# Reshaping a minibinder against a blue copper protein

The surface this binder covers is made mostly of loops, which present a mixture of hydrophobic, polar and charged side chains. It belongs to the target, a blue (type 1) copper domain-containing protein from Acetobacteraceae.

Target sequence: MSLPPMRRRELFAGAALTLAVIPAARAATARIVIDDYAFQPMELRIAAGTAVTWENRDSSPHNVVSSATPRVFRSRTMGTGEGFSFTFAEPGTYRYFCSLHPHMQAVVMVT

Starting 90-residue minibinder: DPDEEFYEFLRKQLEMILENVDEDYLNSPKSVRAFFADQEKGLEKQFKRAGKEELFRIAVRDFREFIRDQAELFIAEFERRNRSARKKAA

Co-folded model of the target and the binder:
Amino acid sequence: MSLPPMRRRELFAGAALTLAVIPAARAATARIVIDDYAFQPMELRIAAGTAVTWENRDSSPHNVVSSATPRVFRSRTMGTGEGFSFTFAEPGTYRYFCSLHPHMQAVVMVT
Amino acid sequence: DPDEEFYEFLRKQLEMILENVDEDYLNSPKSVRAFFADQEKGLEKQFKRAGKEELFRIAVRDFREFIRDQAELFIAEFERRNRSARKKAA
Repeated sequence: MSLPPMRRRELFAGAALTLAVIPAARAATARIVIDDYAFQPMELRIAAGTAVTWENRDSSPHNVVSSATPRVFRSRTMGTGEGFSFTFAEPGTYRYFCSLHPHMQAVVMVT
Repeated sequence: DPDEEFYEFLRKQLEMILENVDEDYLNSPKSVRAFFADQEKGLEKQFKRAGKEELFRIAVRDFREFIRDQAELFIAEFERRNRSARKKAA
């Protein structure tokens, strides 16, 4: 007992109707502001894969230097309004400082 | 002695700064003086946040003298390098 064949038009029409537009997922981002000789927030908690952007809003120049040996990241010197970005791919605790003001210390905790 | 511990802490911080100084930033006697003047402001903010502003005020005169002396040494070395560079270019 054979079933009647489906029309080609009906088969392709069904397949076309199942296509949906799926919006692209946005990558996680976070911001650290440098102001008044401090990293704000001084302690940042993010998921692995998050891109972090530092922006210097202080009148003094600053940089961002990983405390690890060897360095995991190191920015150029940033004047007012300049920034630096780094994506934290791996879980861990990432201490860093400003090498122009070594008392300016902070941490990124990645889970 | 708390005063000695404080001065040793400041000396260690300035040594770290000098080891990590960005030569592109320190490109003139004016920028060297500005850099060292800025160090006092940064340290004062740090001590204020730690509740140690009065300790900083007690030592600030000696700190300023030390910073001034370091800045002049840096400027002298900068000018010595520039004289050498001009001789090679001539």

The binder's first helix lies against target S99, P102 and H103, the following loop reaches target P61 and T77, and the second helix runs past target L100 toward Y37 and D36. All structures and binding effects here are predictions from modelled interfaces, not measurements. Each candidate mutates the baseline, the best binder so far, and is compared with it.

## 1. V21→G

For binding to the target, V21→G is predicted to be beneficial. Neither residue makes a lasting contact from this loop position, but binder Q13 gains contacts with target P102 and the H103 backbone, and binder N20 hydrogen-bonds to target R71. Glycine's flexibility may let the binder settle more closely. The mutation is kept.

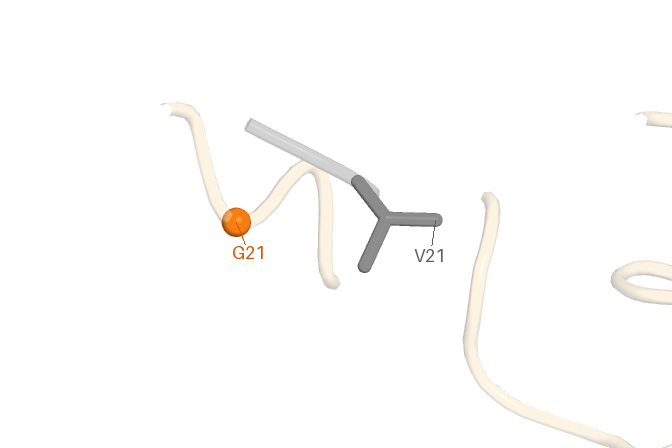
V21→G, old side chain gray and new orange; target residues, blue in other close-ups, are too distant to appear. These views use one predicted model apiece and draw its polar contacts as dashes; only those that persist from model to model count as bonds in the text.

## 2. Q46→H

Introducing Q46→H increases the binder's predicted affinity. In helix 2, glutamine both hydrogen-bonds to and rests against target H103, whereas histidine keeps only the packing. A ring may suit this neighbor better than a flexible amide does. H46 joins the baseline.

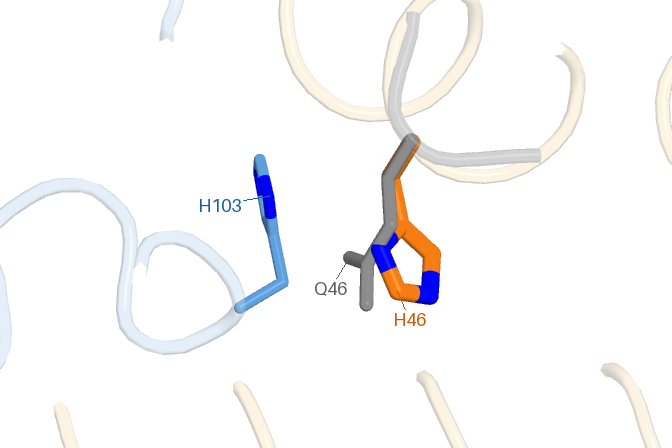
Q46→H beside target H103.

## 3. D38→I

With D38→I, predicted affinity falls sharply. The helix 2 aspartate hydrogen-bonds to target Y37, S60 and H101, which isoleucine's side chain cannot do. That is a plausible cause, but this candidate cannot be placed reliably on the target, so its contacts are unknown. D38 stays.

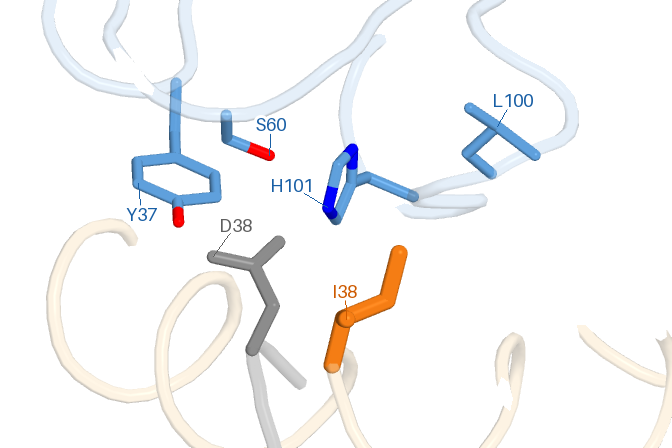
D38→I with target Y37, S60, L100 and H101.

## 4. D24→S

In the model, D24→S is detrimental to binding. The loop aspartate hydrogen-bonds to both the backbone and side chain of target T77, while serine, perhaps too short, holds neither. Binder D22 also loses its links to target N63 and R74. The baseline stands.

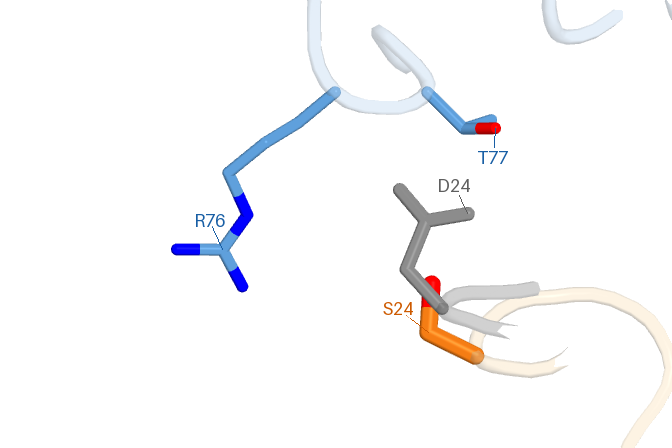
D24→S near target R76 and T77.

## 5. D24→E and Y25→F

Were the binder to take on D24→E and Y25→F, the expected result would be weaker binding. Glutamate keeps the charge but loses the hydrogen bonds to target T77. Tyrosine lies against target P61, T77 and L100, whereas phenylalanine retains only L100. Either loop mutation could be responsible, and neither is kept.

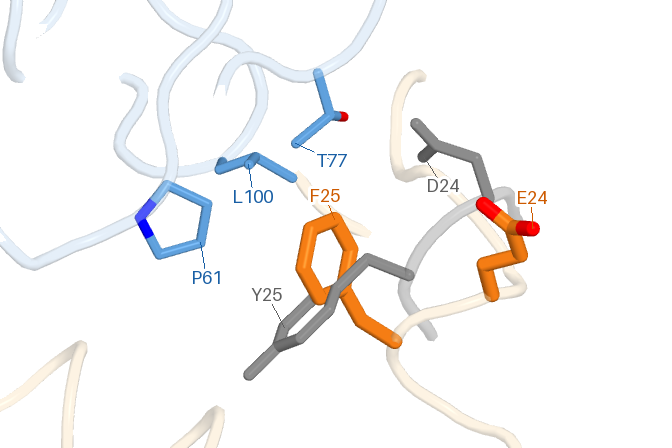
D24→E and Y25→F with target P61, T77 and L100, the old binder overlaid on the new pose.

## 6. D38→L

For binding, D38→L is predicted to be very harmful. Leucine touches target P61 but gives up aspartate's hydrogen bonds, and binder D24 and Y25 lose hold of target T77. Hydrophobic contact seems a poor substitute in this polar spot, and the candidate is dropped.

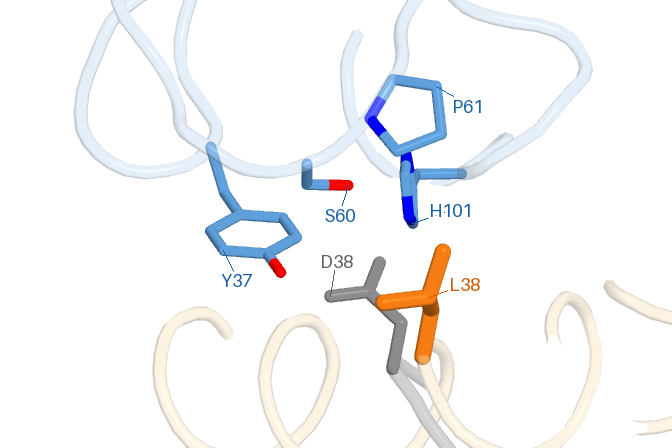
D38→L among target Y37, S60, P61 and H101.

## 7. F35→L and K45→A

Introducing F35→L and K45→A into helix 2 increases computed affinity. Leucine, like phenylalanine, meets target L100, which binder I17 now reaches too. Alanine still touches target Y37 but gives up lysine's packing and salt bridge with target D36. The smaller leucine may allow a closer fit, though the two effects cannot be separated. Both mutations enter the baseline.

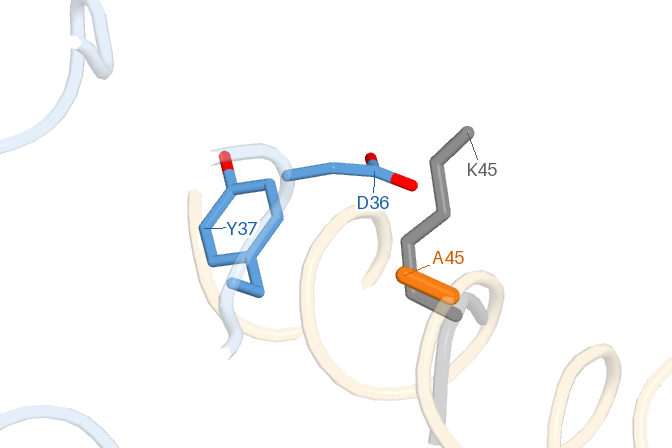
K45→A beside target D36 and Y37.

## 8. Q39→H

With Q39→H, modelled affinity drops steeply. Glutamine reaches from helix 2 to hydrogen-bond with the backbone of target L100, a residue that histidine only grazes. The stiffer ring probably cannot put a polar atom in the same place. Q39 stays.

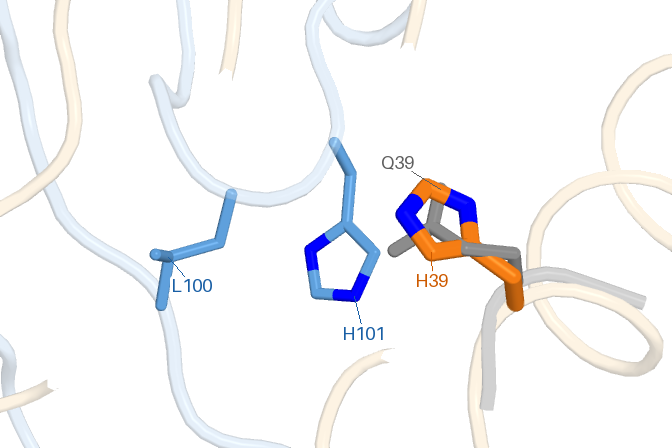
Q39→H near target L100 and H101.

## 9. N20→G

For predicted binding, N20→G is roughly neutral. This helix 1 position loses its hydrogen bond to target R71 and its packing against target F97 and S99. Its backbone still bonds to target R74, as that of binder G21 now does, which may compensate. The baseline keeps N20.

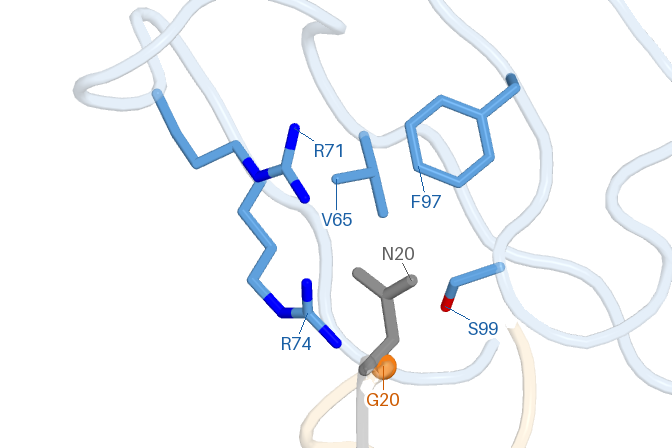
N20→G with target V65, R71, R74, F97 and S99.

## 10. Y25→Q and L26→V

Were the loop to take on Y25→Q and L26→V, binding would be expected to weaken. Glutamine keeps contact with target T77 and L100 but not P61, and valine loses leucine's contact with target L100. Binder D24 also releases target T77. The smaller side chains may support the loop less well, and both are discarded.

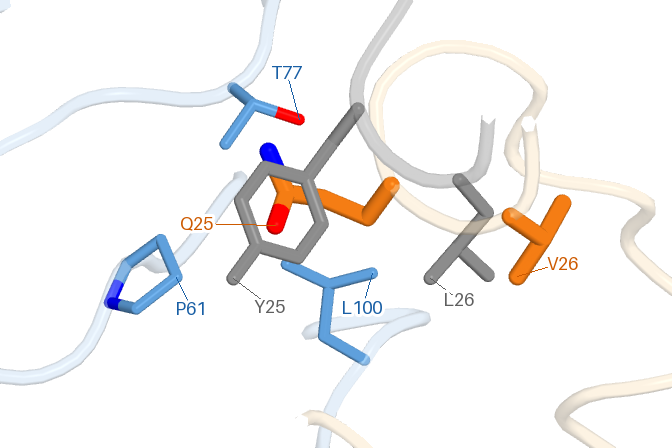
Y25→Q and L26→V with target P61, T77 and L100.

## 11. D38→H

D38→H is predicted to harm binding. Histidine still hydrogen-bonds to target Y37 and touches target S60, but the bonds to target S60 and H101 are gone. Preserving part of the polar network may explain why it costs less than isoleucine or leucine. Aspartate remains.

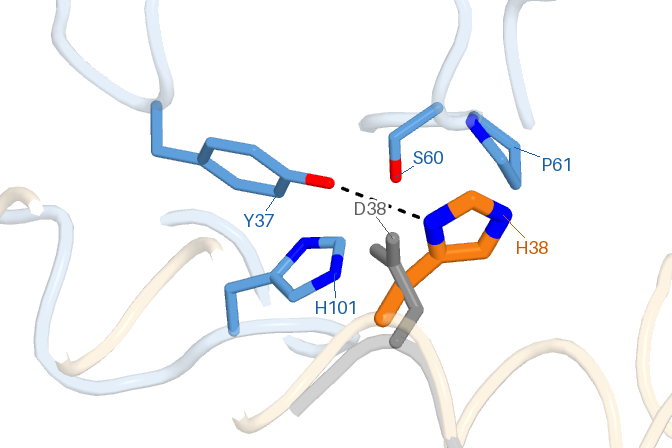
D38→H among target Y37, S60, P61 and H101.

## 12. G42→M and H46→T

Introducing G42→M and H46→T into helix 2 greatly decreases predicted affinity. Methionine lies against target Y37 and H101, but glycine's backbone hydrogen bond to target H103 disappears, and threonine scarcely reaches that residue. Both mutations loosen contact with the same histidine, so either may contribute. The pair is rejected.

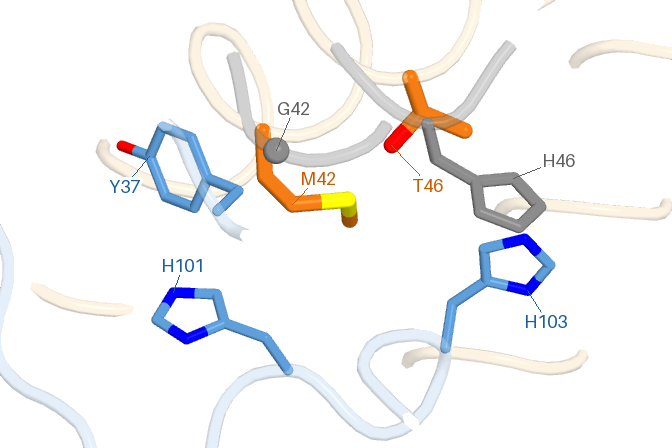
G42→M and H46→T with target Y37, H101 and H103.

## 13. F9→H and Q39→Y

With F9→H and Q39→Y, computed affinity falls a long way. Position 9, in helix 1, loses only a marginal contact with target H103. Tyrosine trades the hydrogen bond to the target L100 backbone for packing against target P102, and binder Q13 and D22 lose polar contacts. Candidate 8 makes position 39 the likelier cause, without proving it. Neither mutation is kept.

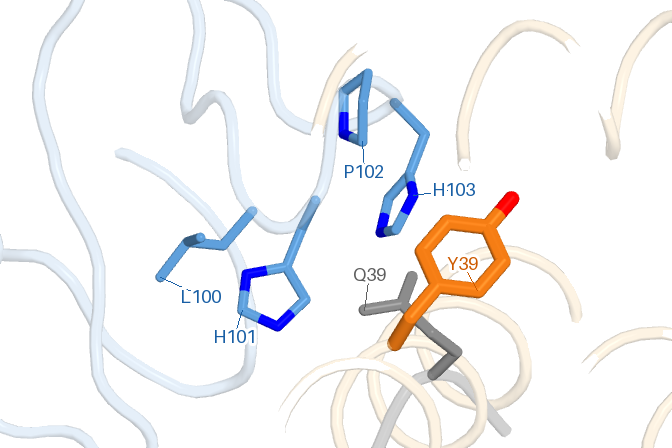
Q39→Y beside target L100, H101, P102 and H103.

## 14. H46→F

For modelled binding, H46→F is essentially neutral. Phenylalanine rests against target H103 as histidine does, suggesting that a flat ring matters more here than its nitrogen atoms. The baseline retains H46.

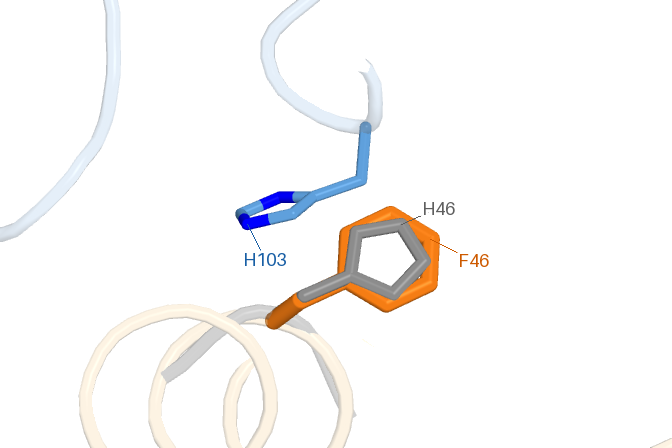
H46→F beside target H103.

## 15. N20→R and L35→V

Taking on N20→R and L35→V would cost the binder some predicted affinity. Arginine loses asparagine's contacts and brings a positive charge near target R71, probably causing repulsion, while the contacts of binder D22 and D24 shift. Valine still meets target L100, although its own effect is not isolated. The baseline is unchanged.

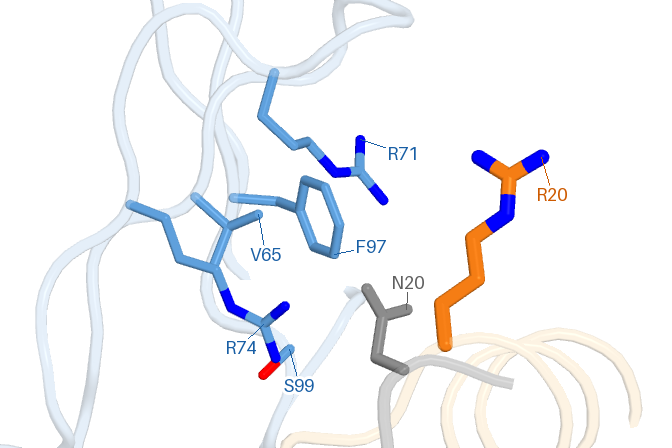
N20→R with target V65, R71, R74, F97 and S99.

## 16. L35→Y

For binding, L35→Y is computed to be severely harmful. Tyrosine keeps contact with target L100 and even adds a hydrogen bond to its backbone, but binder I17 no longer reaches that residue. The bulky ring may disrupt more than the new bond repays. L35 stays.

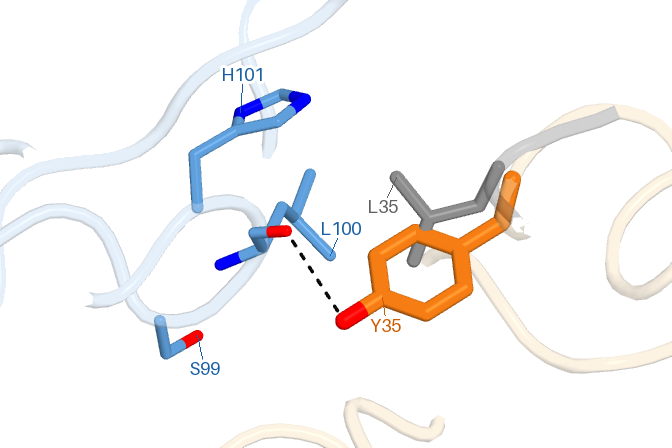
L35→Y near target S99, L100 and H101.

## 17. Y25→N and L35→F

Introducing Y25→N and L35→F sharply decreases expected affinity. Asparagine loses target P61 and only brushes T77 and L100, and phenylalanine hardly meets target L100. Binder I17 and D22 lose contacts as well. Packing around target L100 appears to unravel under the combined mutations, so the pair is dropped.

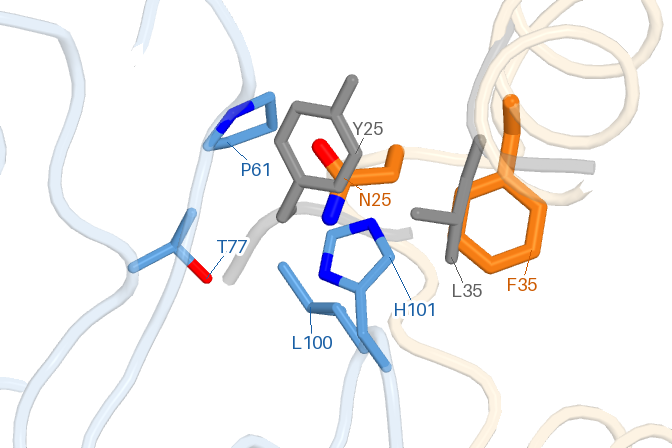
Y25→N and L35→F with target P61, T77, L100 and H101.

## 18. L26→K

With L26→K, predicted affinity plunges. The loop leucine sits against target L100, whereas lysine finds no stable partner, and binder I17, N20 and D22 lose contacts with target L100, S99 and R74, respectively. A charged group probably fits poorly in this hydrophobic cluster. L26 stays.

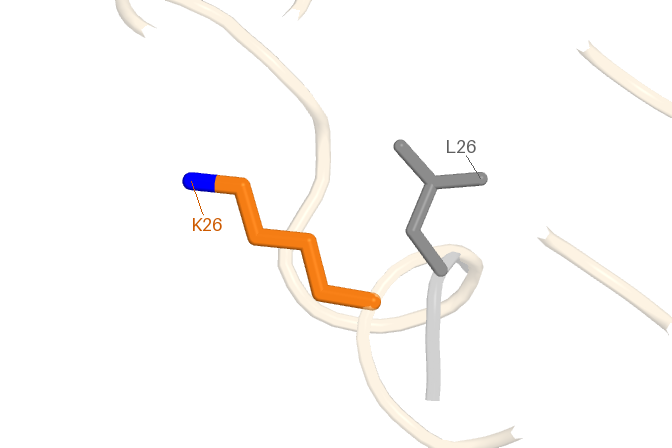
L26→K, the old binder overlaid on the new pose, with no target residue near enough to draw.

## What this target wants from a binder

The best design is candidate 7, which carries V21→G, F35→L, K45→A and Q46→H. It is predicted to bind far better than the starting binder, and its interface is modelled with confidence.

Final sequence: DPDEEFYEFLRKQLEMILENGDEDYLNSPKSVRALFADQEKGLEAHFKRAGKEELFRIAVRDFREFIRDQAELFIAEFERRNRSARKKAA

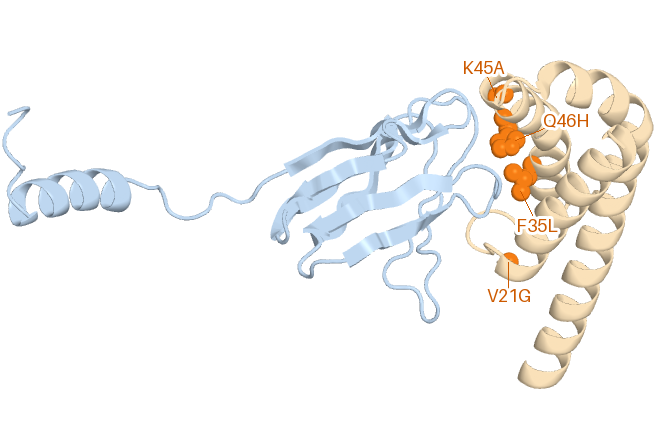
The final complex, target pale blue and binder pale orange, with side chains that differ from the start as orange spheres.

The predictions favor hydrophobic packing around target L100, supplied by binder I17, Y25, L26 and L35. They also favor precisely placed polar groups: binder D38 for target Y37, S60 and H101, binder Q39 for the target L100 backbone, and binder D24 for target T77. Glycine suits loop position 21, and a ring at position 46, either histidine or phenylalanine, suits target H103. Position 20 accepts asparagine or glycine, and the salt bridge from position 45 appears dispensable.

The predictions argue against hydrophobic replacements at binder position 38, rings at 39, tyrosine at 35, lysine at 26 and serine at 24. Positive charge at 20, bulk at 42 and replacing the tyrosine at 25 also look unfavorable, although that evidence comes only from paired mutations.